# Antibody Fv design against a bacterial acyl carrier protein

Target, a bacterial acyl carrier protein: MTDEIKLELLADLFECEVEDLSAEMSVDEIENWDSMTKLSLIVLMDDECGKTLTSDGIKAFKTVRDIMDFMG

Starting Fv: VH: QVQLQESGPGLVKPSETLSLTCSVSGGSKRFPYSTWIRQPPGKGLEWVGYILSRSLTSYNPSLKSRITISVAPSKNHFSLELTSMTAADTAVYYCARVAYSSEELRVYWGQGTLVTVSS VL: DIVMTQSPVSLPVTPGEPASISCNSSQSEGLIPGLIFVDWYLQKPGQSPKLMIYLGSNQEFGVPDRFSGSGSGTDFTLKISRVEAEDVGVYYCMQRLKGLRTFGPGTRVDIK

The predicted pose of the binder on its target:
Amino acid sequence: MTDEIKLELLADLFECEVEDLSAEMSVDEIENWDSMTKLSLIVLMDDECGKTLTSDGIKAFKTVRDIMDFMG
Amino acid sequence: QVQLQESGPGLVKPSETLSLTCSVSGGSKRFPYSTWIRQPPGKGLEWVGYILSRSLTSYNPSLKSRITISVAPSKNHFSLELTSMTAADTAVYYCARVAYSSEELRVYWGQGTLVTVSS
Amino acid sequence: DIVMTQSPVSLPVTPGEPASISCNSSQSEGLIPGLIFVDWYLQKPGQSPKLMIYLGSNQEFGVPDRFSGSGSGTDFTLKISRVEAEDVGVYYCMQRLKGLRTFGPGTRVDIK
Repeated sequence: MTDEIKLELLADLFECEVEDLSAEMSVDEIENWDSMTKLSLIVLMDDECGKTLTSDGIKAFKTVRDIMDFMG
Repeated sequence: QVQLQESGPGLVKPSETLSLTCSVSGGSKRFPYSTWIRQPPGKGLEWVGYILSRSLTSYNPSLKSRITISVAPSKNHFSLELTSMTAADTAVYYCARVAYSSEELRVYWGQGTLVTVSS
Repeated sequence: DIVMTQSPVSLPVTPGEPASISCNSSQSEGLIPGLIFVDWYLQKPGQSPKLMIYLGSNQEFGVPDRFSGSGSGTDFTLKISRVEAEDVGVYYCMQRLKGLRTFGPGTRVDIK
């Protein structure tokens, strides 16, 4: 999965335009970083990335790049 | 109010390709799984496949080589093509959309359309 | 391939009494302990299915509090604390695993 596809998918998940999302952004800058968004990310990681994302894994994310790196 | 409606032929000849469209009105289109599910008459539900966003697909392995699911650029309709139809493919076909947004997860269903495969 | 089973096949119920439906997955490999990737659907007579419980124990919007889900490993349960007449229909579990979805065969709930 390319970085471009990762950013497009994450922009959809975060309900923002892909042009407004960058790998260098802090997760604290994501307006709707809430429990449902985190749940959706857990489902996405299992479905599309073959990765198991835990609550501790989510808490460890500091930037969008951290999320993209976990996606593979 | 989100509404889904299946459309397509109710009768398909053996070996031909089924083509169904699901029309979606209302609601948010963000992060949707656009899904096809079928139910043979008098039997249980069978997942056919999904398309996530615009291009990420997953298909039931027992049908995989025969399935194509696609979504319009506007995301206001998505489709199923199922090739090489047989009597075993006679079913009610449902479209569904799984949408995640802040505060909720929702699954919206079409009414279903019966597709009969008949010689 | 994953095979889902459900028990009982048919469950006659008395309104006001509790009910319990079980679902079992043939495959635990790829499932994470403590994560429940099972949803529950109700299909009422003549209707499309409706999501009731997602990801083990989360109630869908508008689902009454009397419905609850739980599970661990390969065993999953839907409970109705006090059955009402409107609860009749066929209940399906569905497992999510690595992009795949597998429905159970269904449990028919009817009033005695």

The site is largely helical and mixes acidic residues (D12, E15, D46, D47, E48) with hydrophobic ones (L9, L13, L39, I42, V43, L44). At the start, VH covers the region around L9, L13 and E48, VL lies over L39, I42 and D46, and both chains reach V43 and D47.

Binder residues are marked VH or VL, and unmarked residues belong to the target. Numbering runs sequentially along each chain and follows no antibody scheme. Every structure and outcome here comes from computational prediction, with no assay behind it. Each mutant is built on and compared with the template, meaning the best design so far.

## 1. VH Y50N and VH S53Y

Combining VH Y50N and VH S53Y, both in CDR-H2, is predicted to diminish binding sharply. In the template, VH Y50 hydrogen-bonds to E48 and VH S53 to D12. Asparagine may be too short to reach E48, and tyrosine may crowd the space near D12. The mutant cannot be placed reliably on the target, so both explanations are conjecture.

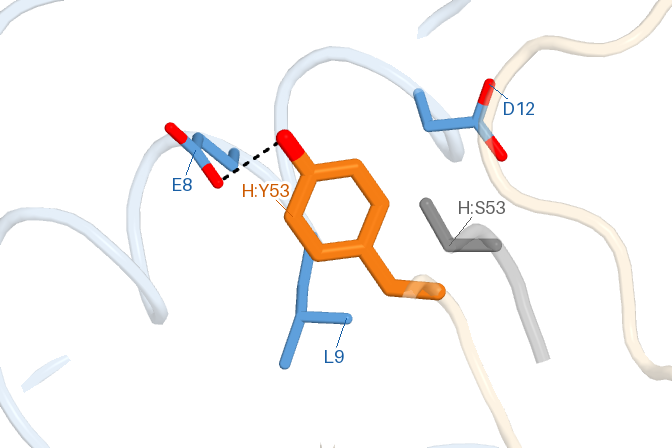
VH S53Y near E8, L9 and D12, with the old side chain in gray, the new one in orange and target residues in blue. These views use one predicted model apiece and draw its polar contacts as dashes; some don't hold up in repeat predictions, and the text doesn't count them.

## 2. VH F31I and VH L52I

With VH F31I and VH L52I, predicted affinity stays about level. VH I31 keeps the phenylalanine's contacts with D12 and L13 but no longer reaches L44. VH I52 stays against E48 and loses L9. Both side chains remain hydrophobic, which may be why the thinner packing is tolerated.

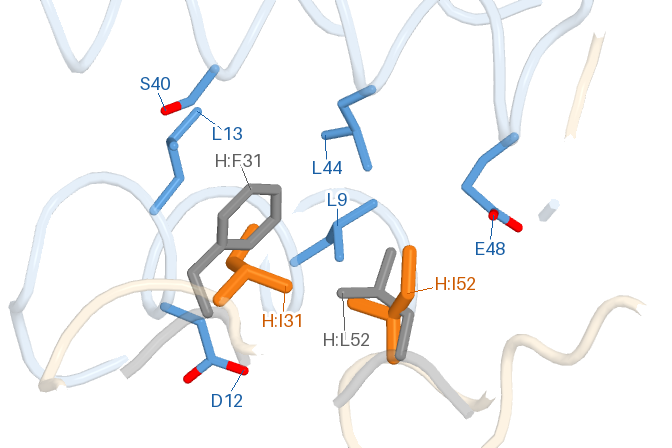
VH F31I and VH L52I among L9, D12, L13, S40, L44 and E48.

## 3. VH R30G and VL L31Y

The pair VH R30G and VL L31Y is predicted to boost binding, and this mutant becomes the template. VH R30 lay against E15 and C16, hydrogen-bonded to the C16 backbone and formed a salt bridge with E17. Glycine gives all this up and only grazes D12 and E15, while VH S102 in CDR-H3 gains a backbone hydrogen bond to E15.

Removing the arginine may let CDR-H3 settle against E15. VL position 31 has no lasting target contact before or after, though an indirect contribution cannot be excluded.

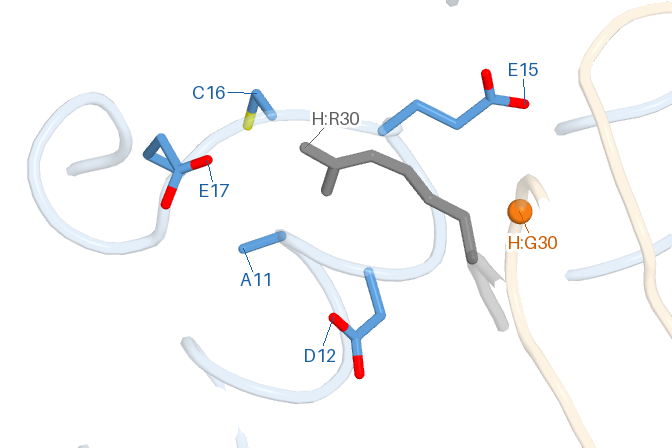
VH R30G beside A11, D12, E15, C16 and E17.

## 4. VH F31S, VH L52S and VL K98R

Predicted affinity falls steeply with VH F31S, VH L52S and VL K98R, and no trustworthy complex emerges. In the template, VH F31 covers L9, D12, L13 and L44, and VH L52 rests on L9 and E48. Small polar serines would leave the target's leucines poorly covered, unlike the isoleucines of mutant 2. VL K98R seems a less likely cause, since it keeps the charge and that position bonds to D46 through its backbone.

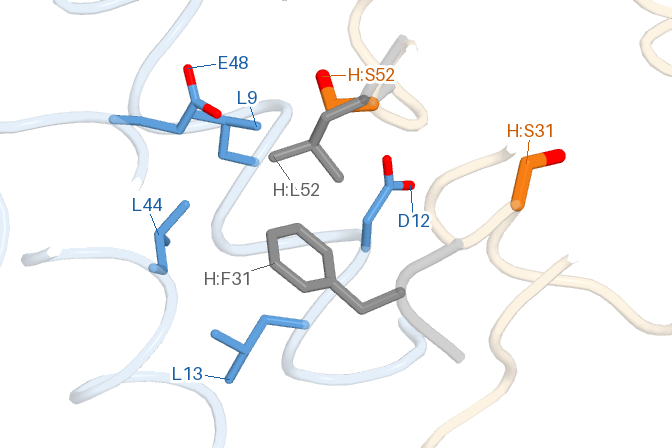
VH F31S and VH L52S laid onto the template's pose, with L9, D12, L13, L44 and E48.

## 5. VH F31L and VH S102H

VH F31L together with VH S102H raises predicted affinity, and both are carried forward. VH L31 retains the hydrophobic contacts with L9, L13 and L44, while the neighbouring VH P32 takes over packing against D12. VH H102 keeps the serine's backbone bond to E15 and its contact with N32, and adds a hydrogen bond to D34.

Leucine appears sufficient for the hydrophobic patch, and histidine offers a longer polar reach into an acidic loop. Either could account for the gain.

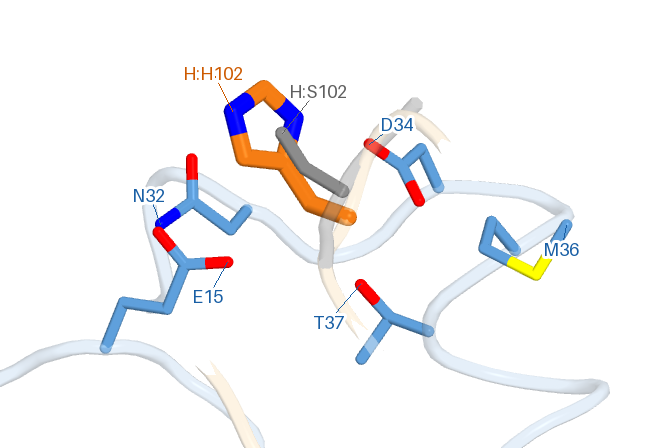
VH S102H with E15, N32, D34, M36 and T37.

## 6. VL I32Y and VL R101G

A mutant carrying VL I32Y and VL R101G is predicted to bind far more weakly. VL Y32 extends the isoleucine's contact with T52 to I42, D46 and L53, and hydrogen-bonds to the K51 backbone. Glycine at VL 101, however, removes the salt bridge to D47. VH Y33 also stops packing on D47, while VH Y50 gains packing on E48. The likeliest reading is that the added CDR-L1 contacts cannot make up for the disruption at D47.

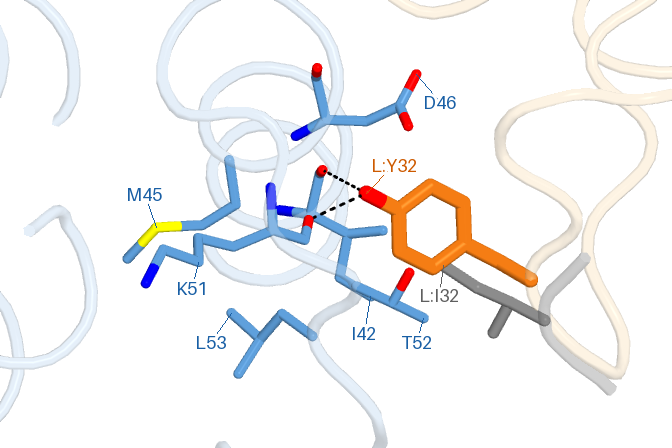
VL I32Y with I42, M45, D46, K51, T52 and L53.

## 7. VH S53D, VH L56Y and VL G30I

Introducing VH S53D, VH L56Y and VL G30I causes a large fall in predicted affinity. VH S53 by now only brushes E8 and L9, and aspartate there puts a negative charge close to E8. VH L56 packed against I5, L9 and E48, whereas the tyrosine lies on M1 and I5. Contacts of VH P32 with D12 and VL L35 with L39 also disappear.

Charge repulsion and poorer coverage of L9 are both plausible causes. VL position 30 makes no stable target contact in either form.

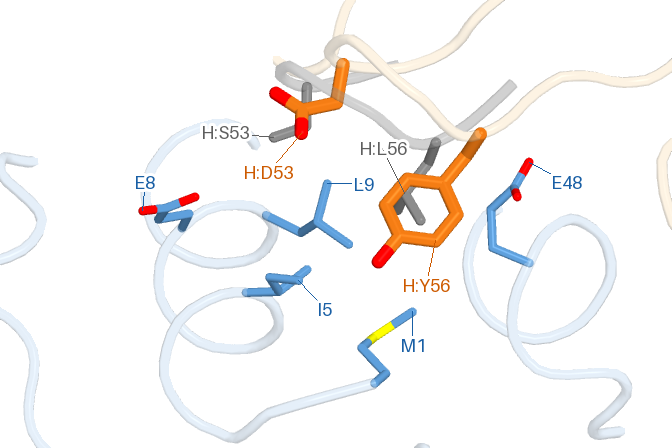
VH L56Y and VH S53D near M1, I5, E8, L9 and E48.

## 8. VL R96Y and VL R101K

VL R96Y and VL R101K, both in CDR-L3, are predicted to diminish binding greatly. VL position 96 merely trades a glancing contact with V43 for one with D47. VL K101 keeps the salt bridge to D47, yet VH Y33 loses both its hydrogen bond and its packing there, and VH Y50 again packs on E48.

The resemblance to mutant 6 suggests that arginine's broad guanidinium group helps organize the contacts around D47 in a way lysine cannot. VL R96Y may contribute too.

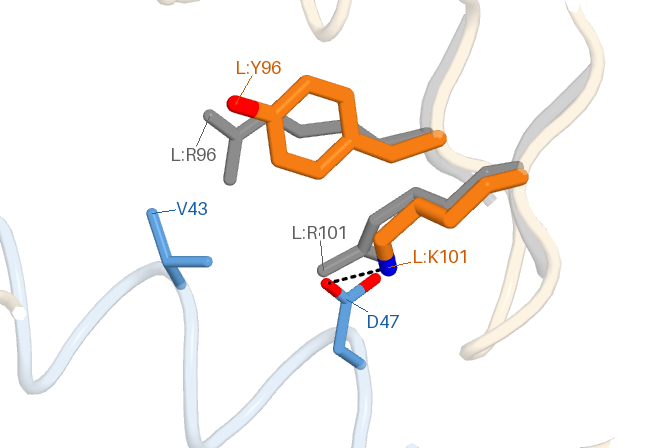
VL R101K and VL R96Y beside V43 and D47.

## 9. VH G30N, VH P32K and VH L52F

Predicted affinity falls with VH G30N, VH P32K and VH L52F, despite several new contacts. VH N30 packs on E15, which glycine barely reached. VH K32 trades the proline's D12 contact for packing on L13 and a salt bridge to E15. VH F52 adds L44 to its contacts with L9 and E48, while VH L31 loses L44.

The larger ring may displace VH L31, or CDR-H1 may miss the rigidity of proline. The contacts alone do not settle the cause.

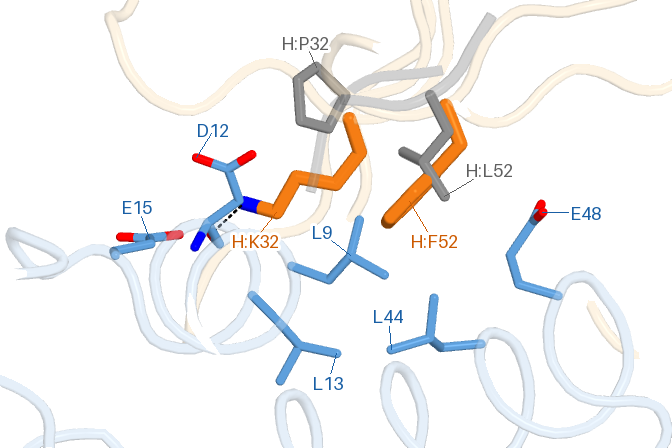
VH L52F and VH P32K with L9, D12, L13, E15, L44 and E48.

## 10. VH G30S and VL K98G

VH G30S plus VL K98G leaves predicted binding essentially unchanged. VH S30, like glycine, hardly meets the target. VL G98 gives up the salt bridge that the lysine makes with D46 in this template, but preserves the backbone hydrogen bond. Elsewhere, VH K29 gains a salt bridge to D12, VH P32 leaves D12, and VL E29 comes near the like-charged D46. The side chain at VL 98 seems dispensable, although compensating changes may mask a cost.

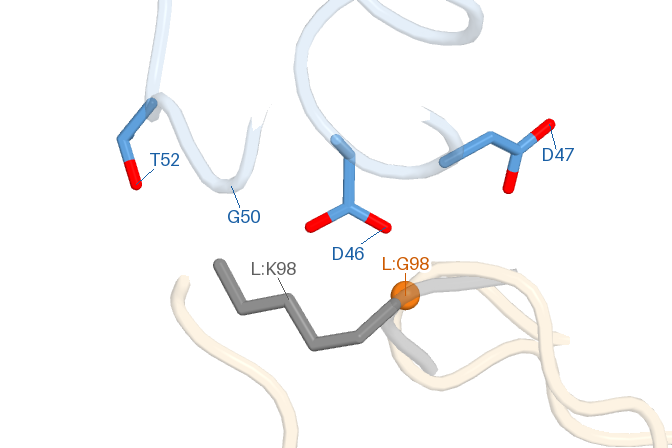
VL K98G near D46, D47, G50 and T52.

## 11. VH S53K, VH L105M and VL L55K

The substitutions VH S53K, VH L105M and VL L55K sharply lower predicted affinity and leave the binding mode unresolved. In the template, VL L55 sits on L39 and V43, a hydrophobic surface ill suited to a charged lysine. VH S53 lies just off E8 and L9, where a long side chain may not fit despite its complementary charge. VH L105 only skims M36. The individual effects cannot be separated.

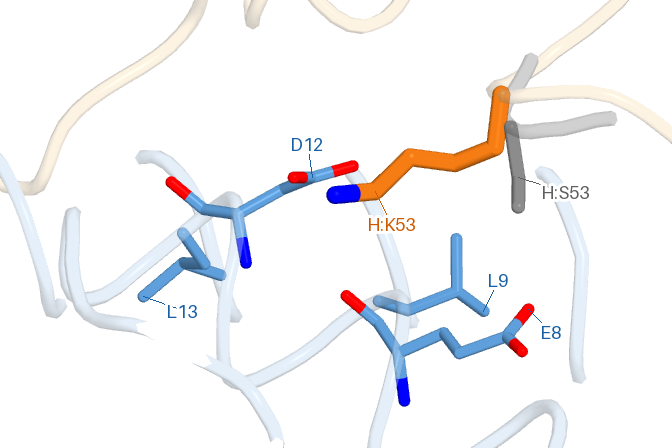
VH S53K laid onto the template's pose, with E8, L9, D12 and L13.

## 12. VL P33D, VL L97R and VL K98Y

Together, VL P33D, VL L97R and VL K98Y are predicted to boost binding, giving a new template. VL D33 hydrogen-bonds to S55, where proline had no persistent target contact. VL R97 packs against D46 and forms a salt bridge with it, whereas leucine scarcely reached it. VL Y98 drops the lysine's salt bridge but keeps the backbone bond, so the charge pairing with D46 moves one position along the loop.

VH H102 also shifts, exchanging its bond to D34 for packing and a further hydrogen bond at E15. The gain may be spread over several of these changes.

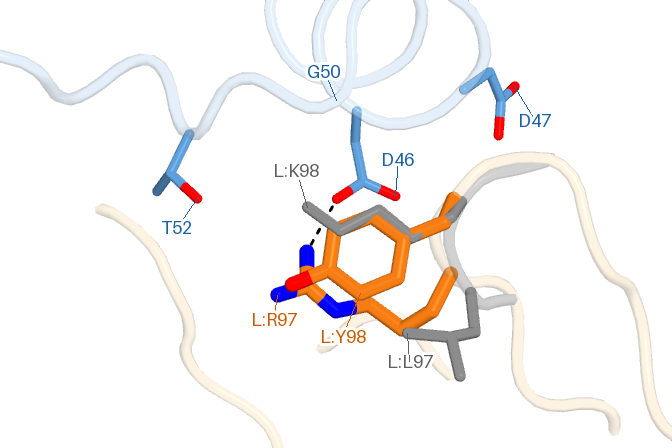
VL K98Y and VL L97R with D46, D47, G50 and T52.

## 13. VH S101G, VL Y54S and VL G99L

With VH S101G, VL Y54S and VL G99L, predicted affinity falls a long way and the Fv adopts a different pose. VH position 101 loses its faint contacts with E15, M36 and S40, and serine at VL 54 gives up the framework tyrosine's packing on M36. The backbone hydrogen bond of VL 99 moves from D47 to E48. Leucine may not fit where glycine approached so closely, and uncovering M36 could add to the loss.

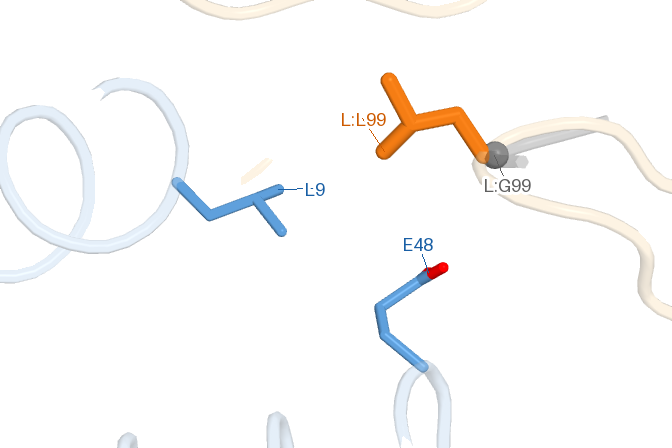
VL G99L near L9 and E48, with the old binder laid onto the new pose.

## 14. VH L52I and VH S101T

Little happens to predicted affinity with VH L52I and VH S101T. Isoleucine this time keeps both L9 and E48, and threonine stays on the fringe of E15, M36 and S40, as serine did. CDR-H1 adjusts: VH L31 trades L9 for D12, VH P32 leaves D12 and VH K29 leaves E15. As in mutant 2, isoleucine appears an adequate stand-in at VH 52.

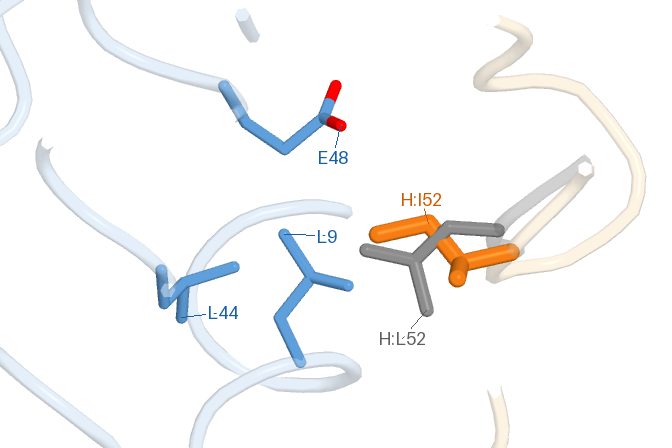
VH L52I against L9, L44 and E48.

## 15. VL I32P and VL Y98G

VL I32P with VL Y98G is predicted to bind about as well as the template. Proline keeps the T52 contact and adds T54, and glycine again preserves the backbone bond to D46. VL R97 loses its packing and salt bridge with D46, and VH H102 its packing on E15. Those interactions therefore seem replaceable, which cautions against crediting VL R97 alone for mutant 12.

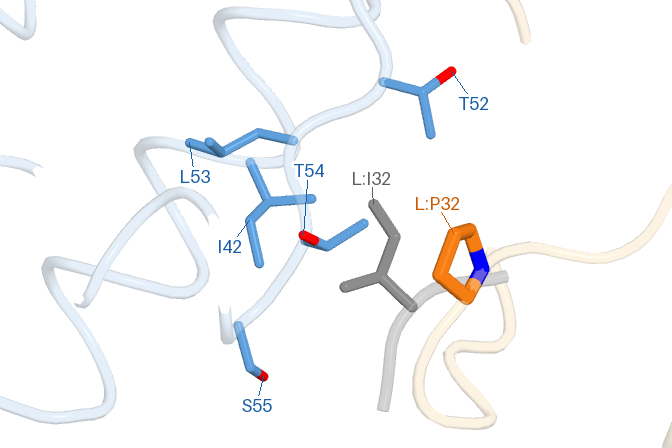
VL I32P with I42, T52, L53, T54 and S55.

## The best design

Mutant 12 is the best overall, with a confidently modelled interface and much higher predicted affinity than the starting Fv. It carries R30G, F31L and S102H in VH, and L31Y, P33D, L97R and K98Y in VL.

Final Fv: VH: QVQLQESGPGLVKPSETLSLTCSVSGGSKGLPYSTWIRQPPGKGLEWVGYILSRSLTSYNPSLKSRITISVAPSKNHFSLELTSMTAADTAVYYCARVAYSHEELRVYWGQGTLVTVSS VL: DIVMTQSPVSLPVTPGEPASISCNSSQSEGYIDGLIFVDWYLQKPGQSPKLMIYLGSNQEFGVPDRFSGSGSGTDFTLKISRVEAEDVGVYYCMQRRYGLRTFGPGTRVDIK

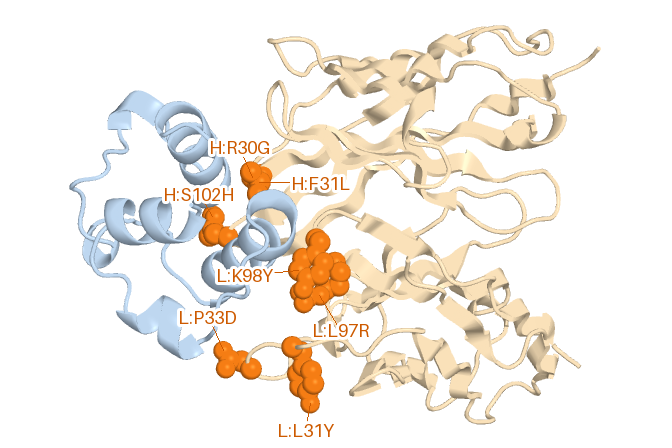
The final complex, with the target in pale blue, the binder in pale orange and side chains that differ from the start as orange spheres.

## What the target wants

The predictions favor hydrophobic cover for two patches. Leucines at VH 31, 52 and 56 cover the patch formed by L9, L13 and L44, with isoleucine tolerated at the first two. VL L35, VL L55 and VH Y100 cover the patch formed by L39, I42 and V43, with VL Y54 on nearby M36.

The acidic residues appear to need precisely placed partners. D47 is best served by VL R101, VH Y33 and the backbone of VL G99, and E48 by VH Y50. D46 takes a backbone bond from VL 98, where the side chain can vary. The preferred designs also have a small residue at VH 30, histidine at VH 102 facing E15, aspartate at VL 33 facing S55 and arginine at VL 97, though none of these was tested alone.

The predictions argue against serine or lysine on the hydrophobic patches, bulk or charge at VH 53, a large side chain at VL 99 and replacement of VL R101, even by lysine. Extra contacts or salt bridges are not enough by themselves to raise predicted affinity on this acidic surface.